Designing a minibinder against an Undibacterium response regulatory domain

The target is a response regulatory domain-containing protein from Undibacterium, possibly just one domain of it.

Target sequence: MLNSFELTHVNIIGSDEYERAVLGLVLGARAYRVRSFSSLDEFTLPRREAGDTCALLALSWRDLDYGMTLQRIRQISLYMPVLLLSDQVYYHRLAAALESDHVSVLIRPVQKDALLRSIQRTIHAWLESEIA

Starting design: MSEKEIRKKLRYMLKKLEEMDKDSVEETADEFLDILADMKGRFFRVLKEFAKLLKKYKKNPERVAYAKKNIRSEIEDYLQ

A model of the two together, with the target as the first chain:
Amino acid sequence: MLNSFELTHVNIIGSDEYERAVLGLVLGARAYRVRSFSSLDEFTLPRREAGDTCALLALSWRDLDYGMTLQRIRQISLYMPVLLLSDQVYYHRLAAALESDHVSVLIRPVQKDALLRSIQRTIHAWLESEIA
Amino acid sequence: MSEKEIRKKLRYMLKKLEEMDKDSVEETADEFLDILADMKGRFFRVLKEFAKLLKKYKKNPERVAYAKKNIRSEIEDYLQ
């Protein structure tokens, strides 16, 4: 049994219930502990969790155009690695705006293997930055 | 149920998934749920939930295609 994965939390944040459900199932098959939130406003930063955590942001284009959204993403990235799912047309703008070691941007549609590798990579990078 | 029987049923599910069209989504999903009913474990619970999503969104071609892609991927990973 992969106990470290069972302790890894993924906070899925996004307005599309179907997308959150599919992402949650993909991650749940790998024993990730999934929490699901319909908006950034509903998401609260955890005070303490056993094990590793990350935020998986599946935001709409409307959410991304809201001026405070990028600041909120940067705030979250101070506490956990962030993986942001973006449509291709917005990728370059988001990558430039979120120049951070702890915010990674993936282009939709996201292949299952790419999502899983990115979560592992971003958590690994986060842990390395905490040691150093 | 033996691992050999499970793998045989999963291969059958892949075949049915590739044969599925817009008019057979619900029937395919129901068949998957019947097949999976006796299978225990996290992987099979996830497949059951994907089948339920297929059925819930049966009239939305984009969502059906996305669920199909994920079901195929999960089964193929199991079968290696």

The starting design, a helical minibinder of 80 residues, has no reliable placement on the target. All structures and binding effects here come from computation rather than measurement. Each step mutates the parent sequence, meaning the best design so far. Mutations are always in the binder.

Problem 1. Are F50L and K56H in helix 3, with K69N and E74Q in helix 4, likely to strengthen binding?

Solution. No, they probably weaken it. Neither design docks convincingly, so contacts cannot say why. The parent sequence stays.

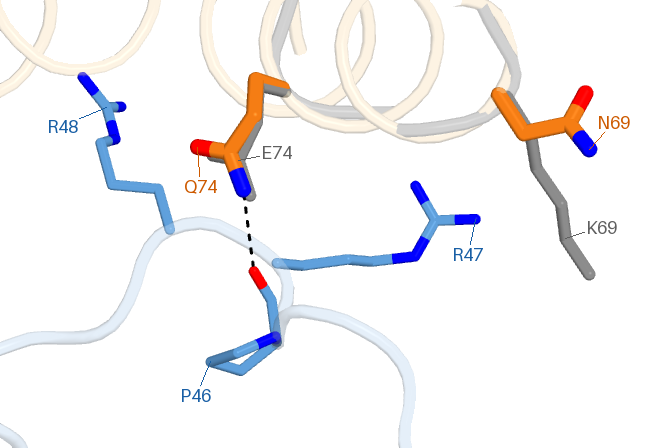
E74Q and K69N near target P46, R47 and R48, with the old binder overlaid on the new pose (old side chains gray, new orange, target residues blue). Only one of the repeated predictions is pictured each time, with dashes for its possible hydrogen bonds; only those that persist from model to model count as bonds in the text.

Problem 2. Should E74F go into the affinity-maturation round?

Solution. Yes; it greatly boosts predicted binding. A defined pose appears, with F74 against target V26, A29 and K112. A ring probably suits these small nonpolar residues and the lysine's hydrocarbon stem better than a charged glutamate does. E74F enters the parent sequence.

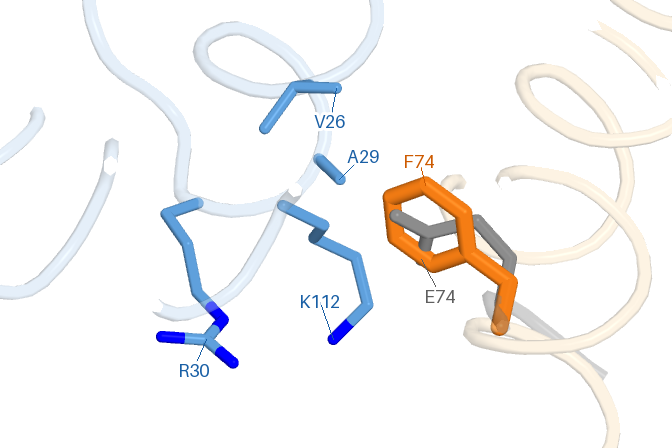
E74F with target V26, A29, R30 and K112.

Problem 3. Is F50L alone a gain, a loss or neutral for binding?

Solution. A large predicted loss, so F50 stays. Phenylalanine spans target V22 and L25, whereas leucine reaches only L25. Binder Y66 also loses its hydrogen bond to the target's V110 backbone. In this setting, the smaller side chain may loosen the surrounding fit.

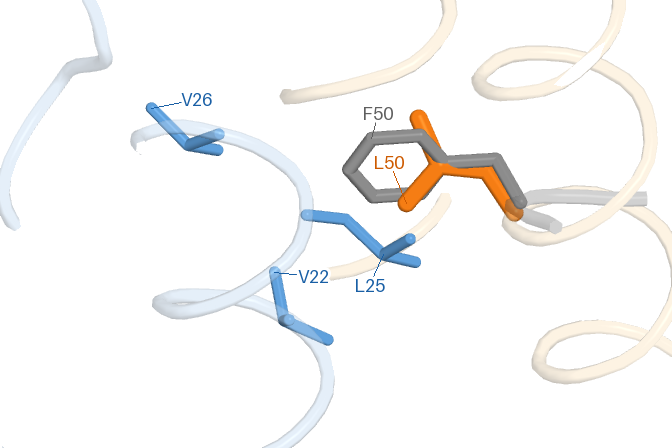
F50L with target V22, L25 and V26.

Problem 4. What do S73L and F74Y, in helix 4, do to affinity?

Solution. They lower it sharply in the model, and the pose becomes uncertain. Leucine cannot make S73's hydrogen bond to target K112, and tyrosine brings a hydroxyl toward the nonpolar patch under F74. Either could be responsible, and neither is kept.

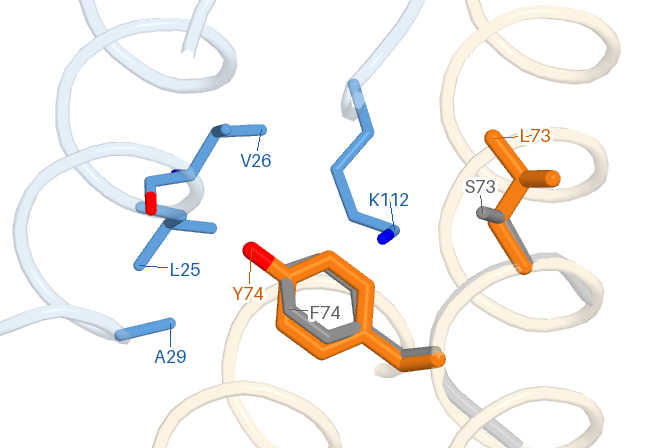
F74Y and S73L overlaid on the parent's pose, with target L25, V26, A29 and K112.

Problem 5. Would R42Y and Y57A, in helix 3, leave binding unaffected?

Solution. No, predicted binding drops. R42 lies against target A29 and A31; Y42 keeps A29 and hydrogen-bonds to the G28 backbone. A57 still touches target Y18, as Y57 does. Elsewhere, binder L53 gains contacts, while Y66 leaves target Y18 and V110 for a hydrogen bond to E19. This rearrangement may cost more than it returns. The parent sequence stands.

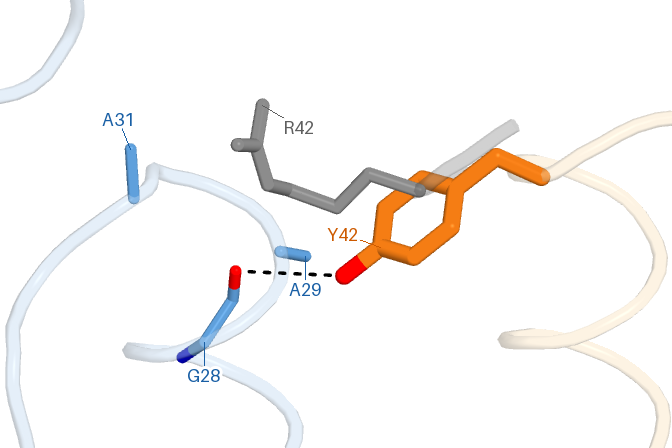
R42Y with target G28, A29 and A31.

Problem 6. Are V46F in helix 3 and R63W in helix 4 likely to strengthen binding?

Solution. No, they probably weaken it greatly, and no dependable pose remains. Phenylalanine may crowd target A29, where V46 rests. Tryptophan cannot reproduce R63's salt bridge to target D16. Both are dropped.

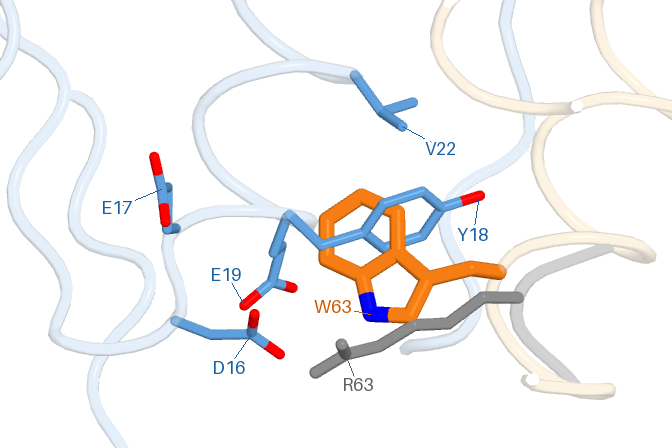
R63W overlaid on the parent's pose, with target D16, E17, Y18, E19 and V22.

Problem 7. Should R63M be carried forward?

Solution. No; it seems to undermine binding badly, leaving the placement unresolved. R63 pairs with target D16, lies against Y18 and hydrogen-bonds to that tyrosine through its own backbone. Methionine is also long and flexible but uncharged, which suggests that arginine's charged tip matters.

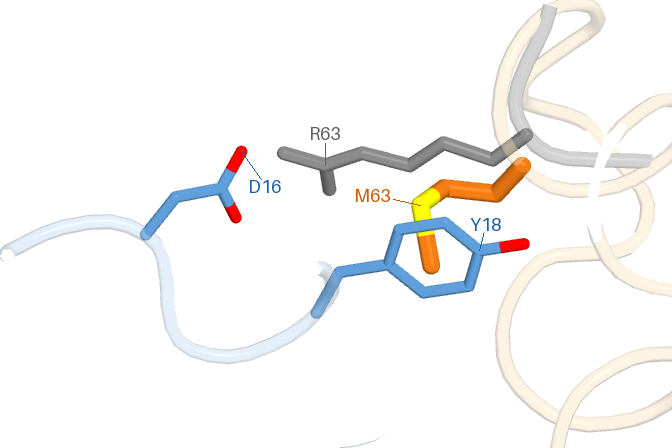
R63M overlaid on the parent's pose, with target D16 and Y18.

Problem 8. Label the R42L, E49L, R63I, N70R variant as gain, loss or neutral.

Solution. A large predicted loss, without a trustworthy pose, so it is discarded. In the parent sequence, R42 meets target A29 and A31, E49 rests on L25, and N70 grazes V22, V26 and K112. Removing R63's salt bridge could suffice as an explanation, though R70 might also repel target K112.

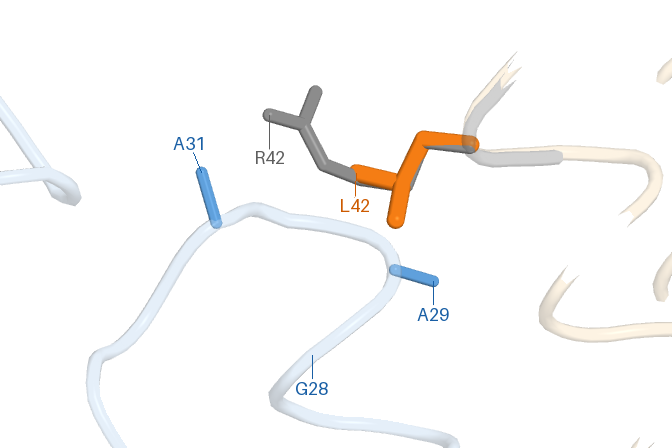
R42L overlaid on the parent's pose, with target G28, A29 and A31.

Problem 9. What does Y66F, in helix 4, do to affinity?

Solution. It lowers the computed affinity sharply. The ring still meets target Y18 and V22, but without the hydroxyl it cannot hydrogen-bond to the V110 backbone. That bond appears valuable with an aromatic ring here. Y66 stays.

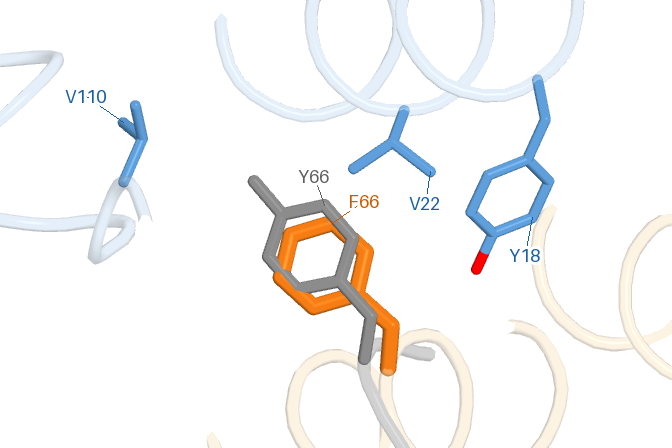
Y66F with target Y18, V22 and V110.

Problem 10. Would E49G and Y66M leave binding unaffected?

Solution. No, predicted binding rises. G49 only brushes target L25, where E49 rests, and M66 keeps Y18 but gives up V22 and the V110 hydrogen bond, which is therefore dispensable here. Binder R42 now reaches target G28, and binder L53 reaches V22. Helix 3 may be settling closer, but neither mutation can be credited alone. Both enter the parent sequence.

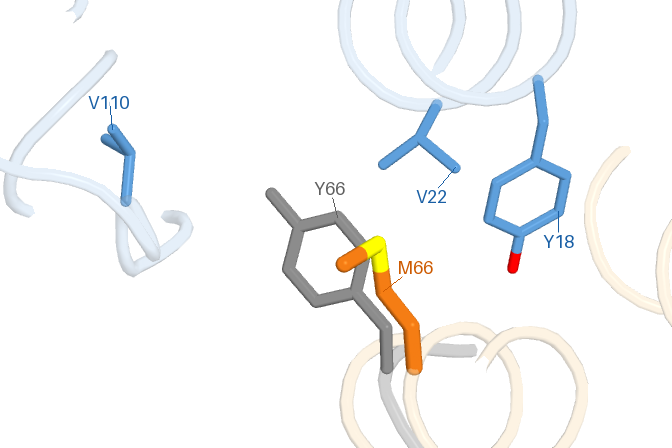
Y66M with target Y18, V22 and V110.

Problem 11. Is Q80A likely to strengthen binding?

Solution. No, it is probably neutral. Neither residue, at the binder's tail end, makes lasting contact with the target. Q80 stays.

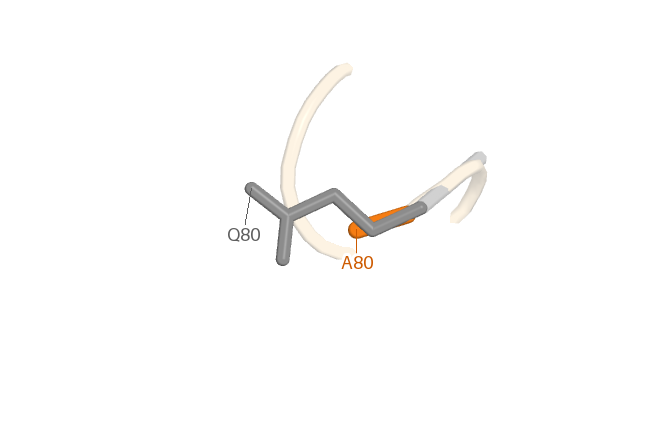
Q80A, with no target residue near enough to draw.

Problem 12. Should R42I, M66Y, K69E and F74L go into the next round?

Solution. No; predicted binding falls steeply and the docking becomes doubtful. Isoleucine cannot form the salt bridge that R42 now makes with target E6, and leucine may cover V26, A29 and K112 less well than F74. M66 touches target Y18, while K69 has no lasting partner. The individual effects cannot be separated.

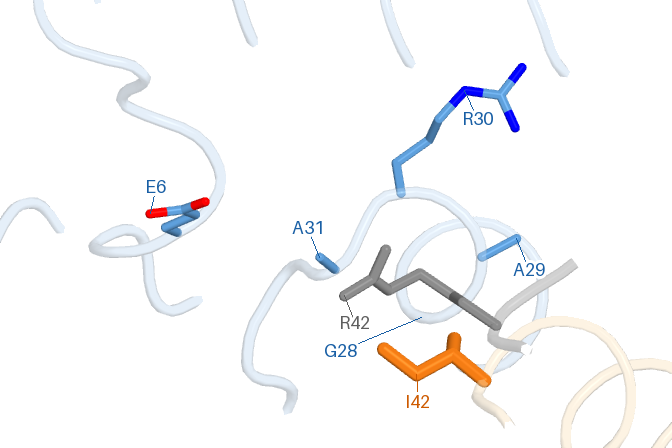
R42I overlaid near target E6, G28, A29, R30 and A31.

Problem 13. Is M39K with M66Y, K69E and F74E a gain, a loss or neutral?

Solution. A large predicted loss, with no clear pose. M39, in a loop, has no regular target contact. F74E reverses step 2, putting charge back beside target V26 and A29, which makes it the likeliest cause, though it is not isolated. The parent sequence is unchanged.

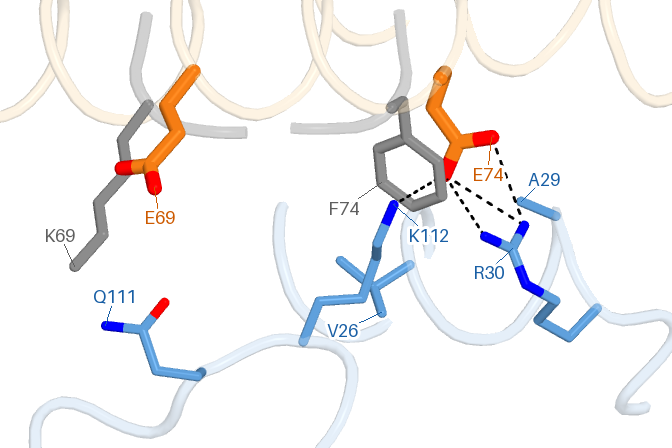
F74E and K69E with target V26, A29, R30, Q111 and K112.

Problem 14. What do F50L, M66Y, A67T and N70I do to affinity?

Solution. They raise it in the model. Y66 adds target V22 and V110 to M66's contact with Y18, and regains the V110 backbone hydrogen bond. T67 keeps alanine's backbone hydrogen bond to Y18 and adds one from its hydroxyl. I70 settles against target K112, which N70 merely skims. L50 again gives up V22, and binder L53 leaves Y18. Unlike in step 3, leucine at 50 coexists with Y66's hydrogen bond, so its cost seems to depend on its neighbours. All four enter the parent sequence, with the credit shared.

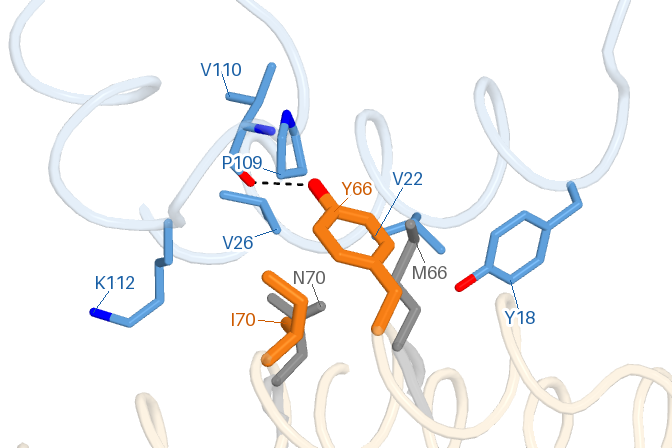
M66Y and N70I with target Y18, V22, V26, P109, V110 and K112.

Problem 15. Would Y57K leave binding unaffected?

Solution. Yes, the prediction is essentially unchanged. Lysine lies against target Y18 as tyrosine does, presumably through its hydrocarbon stem. Binder K56 loses its salt bridge to target E17, and T67 its backbone bond to Y18, with little apparent net cost. Y57 stays.

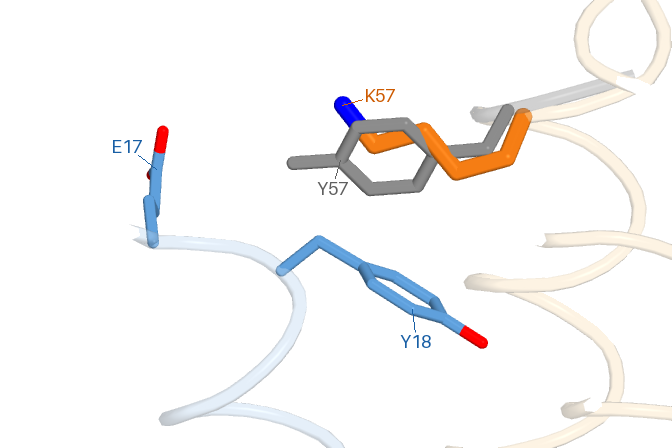
Y57K with target E17 and Y18.

Problem 16. Are R42N and T67F likely to strengthen binding?

Solution. No, they probably weaken it greatly, and the binder has no settled position. Asparagine lacks the reach and charge that R42 uses at target E6. Phenylalanine removes T67's hydroxyl and may crowd target Y18. Either could explain the result, and both are dropped.

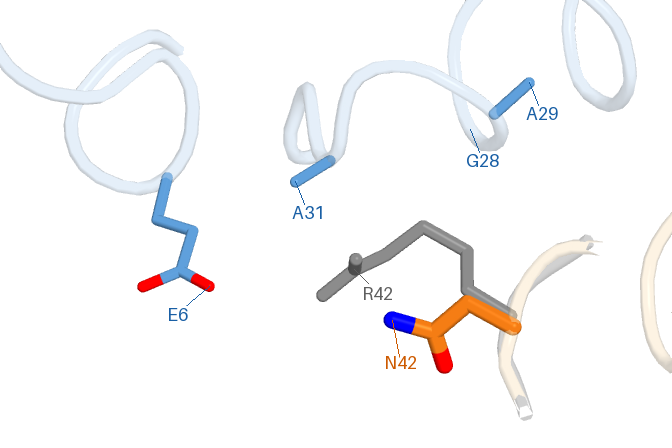
R42N overlaid on the parent's pose, with target E6, G28, A29 and A31.

The best design overall comes from step 14. It differs from the start by E49G, F50L, A67T, N70I and E74F, docks confidently and is predicted to bind far better.

Final design: MSEKEIRKKLRYMLKKLEEMDKDSVEETADEFLDILADMKGRFFRVLKGLAKLLKKYKKNPERVAYTKKIIRSFIEDYLQ

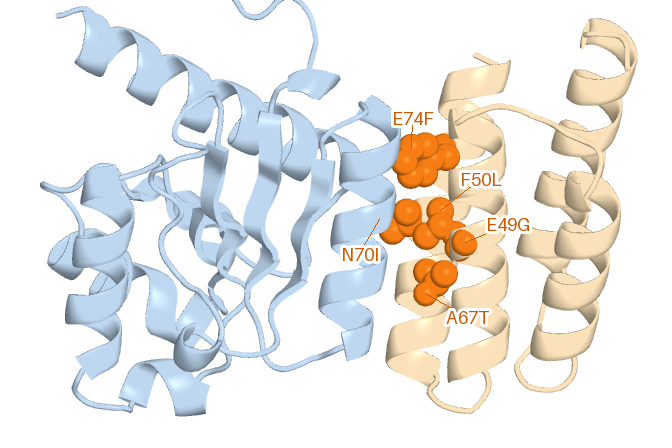
The final complex, with the target pale blue, the binder pale orange and side chains that differ from the start as orange spheres.

The predictions favor a nonpolar centre with polar anchors around it, presented by binder helices 3 and 4. Single mutations most clearly support phenylalanine at 74, against target V26, A29 and K112, and arginine at 63, paired with target D16. At 66, tyrosine beats phenylalanine, probably by bonding to the target's V110 backbone, although methionine works alongside G49. Binder V46, L50 and L53 cover the target's nonpolar stretch of A21, V22, L25 and A29, with leucine at 50 favored only in company with other mutations.

Around this centre, the favored design pairs binder R42 with target E6 and K56 with E17, sets T67's hydroxyl at Y18, and surrounds K112 with I70, S73 and D77, though D77 also lies near the like-charged target D113. Binder positions 57 and 80 tolerate some change. The predictions argue against removing R63, and, through combined mutations only, against replacing R42, S73 or F74 or putting bulky rings at 46 or 67.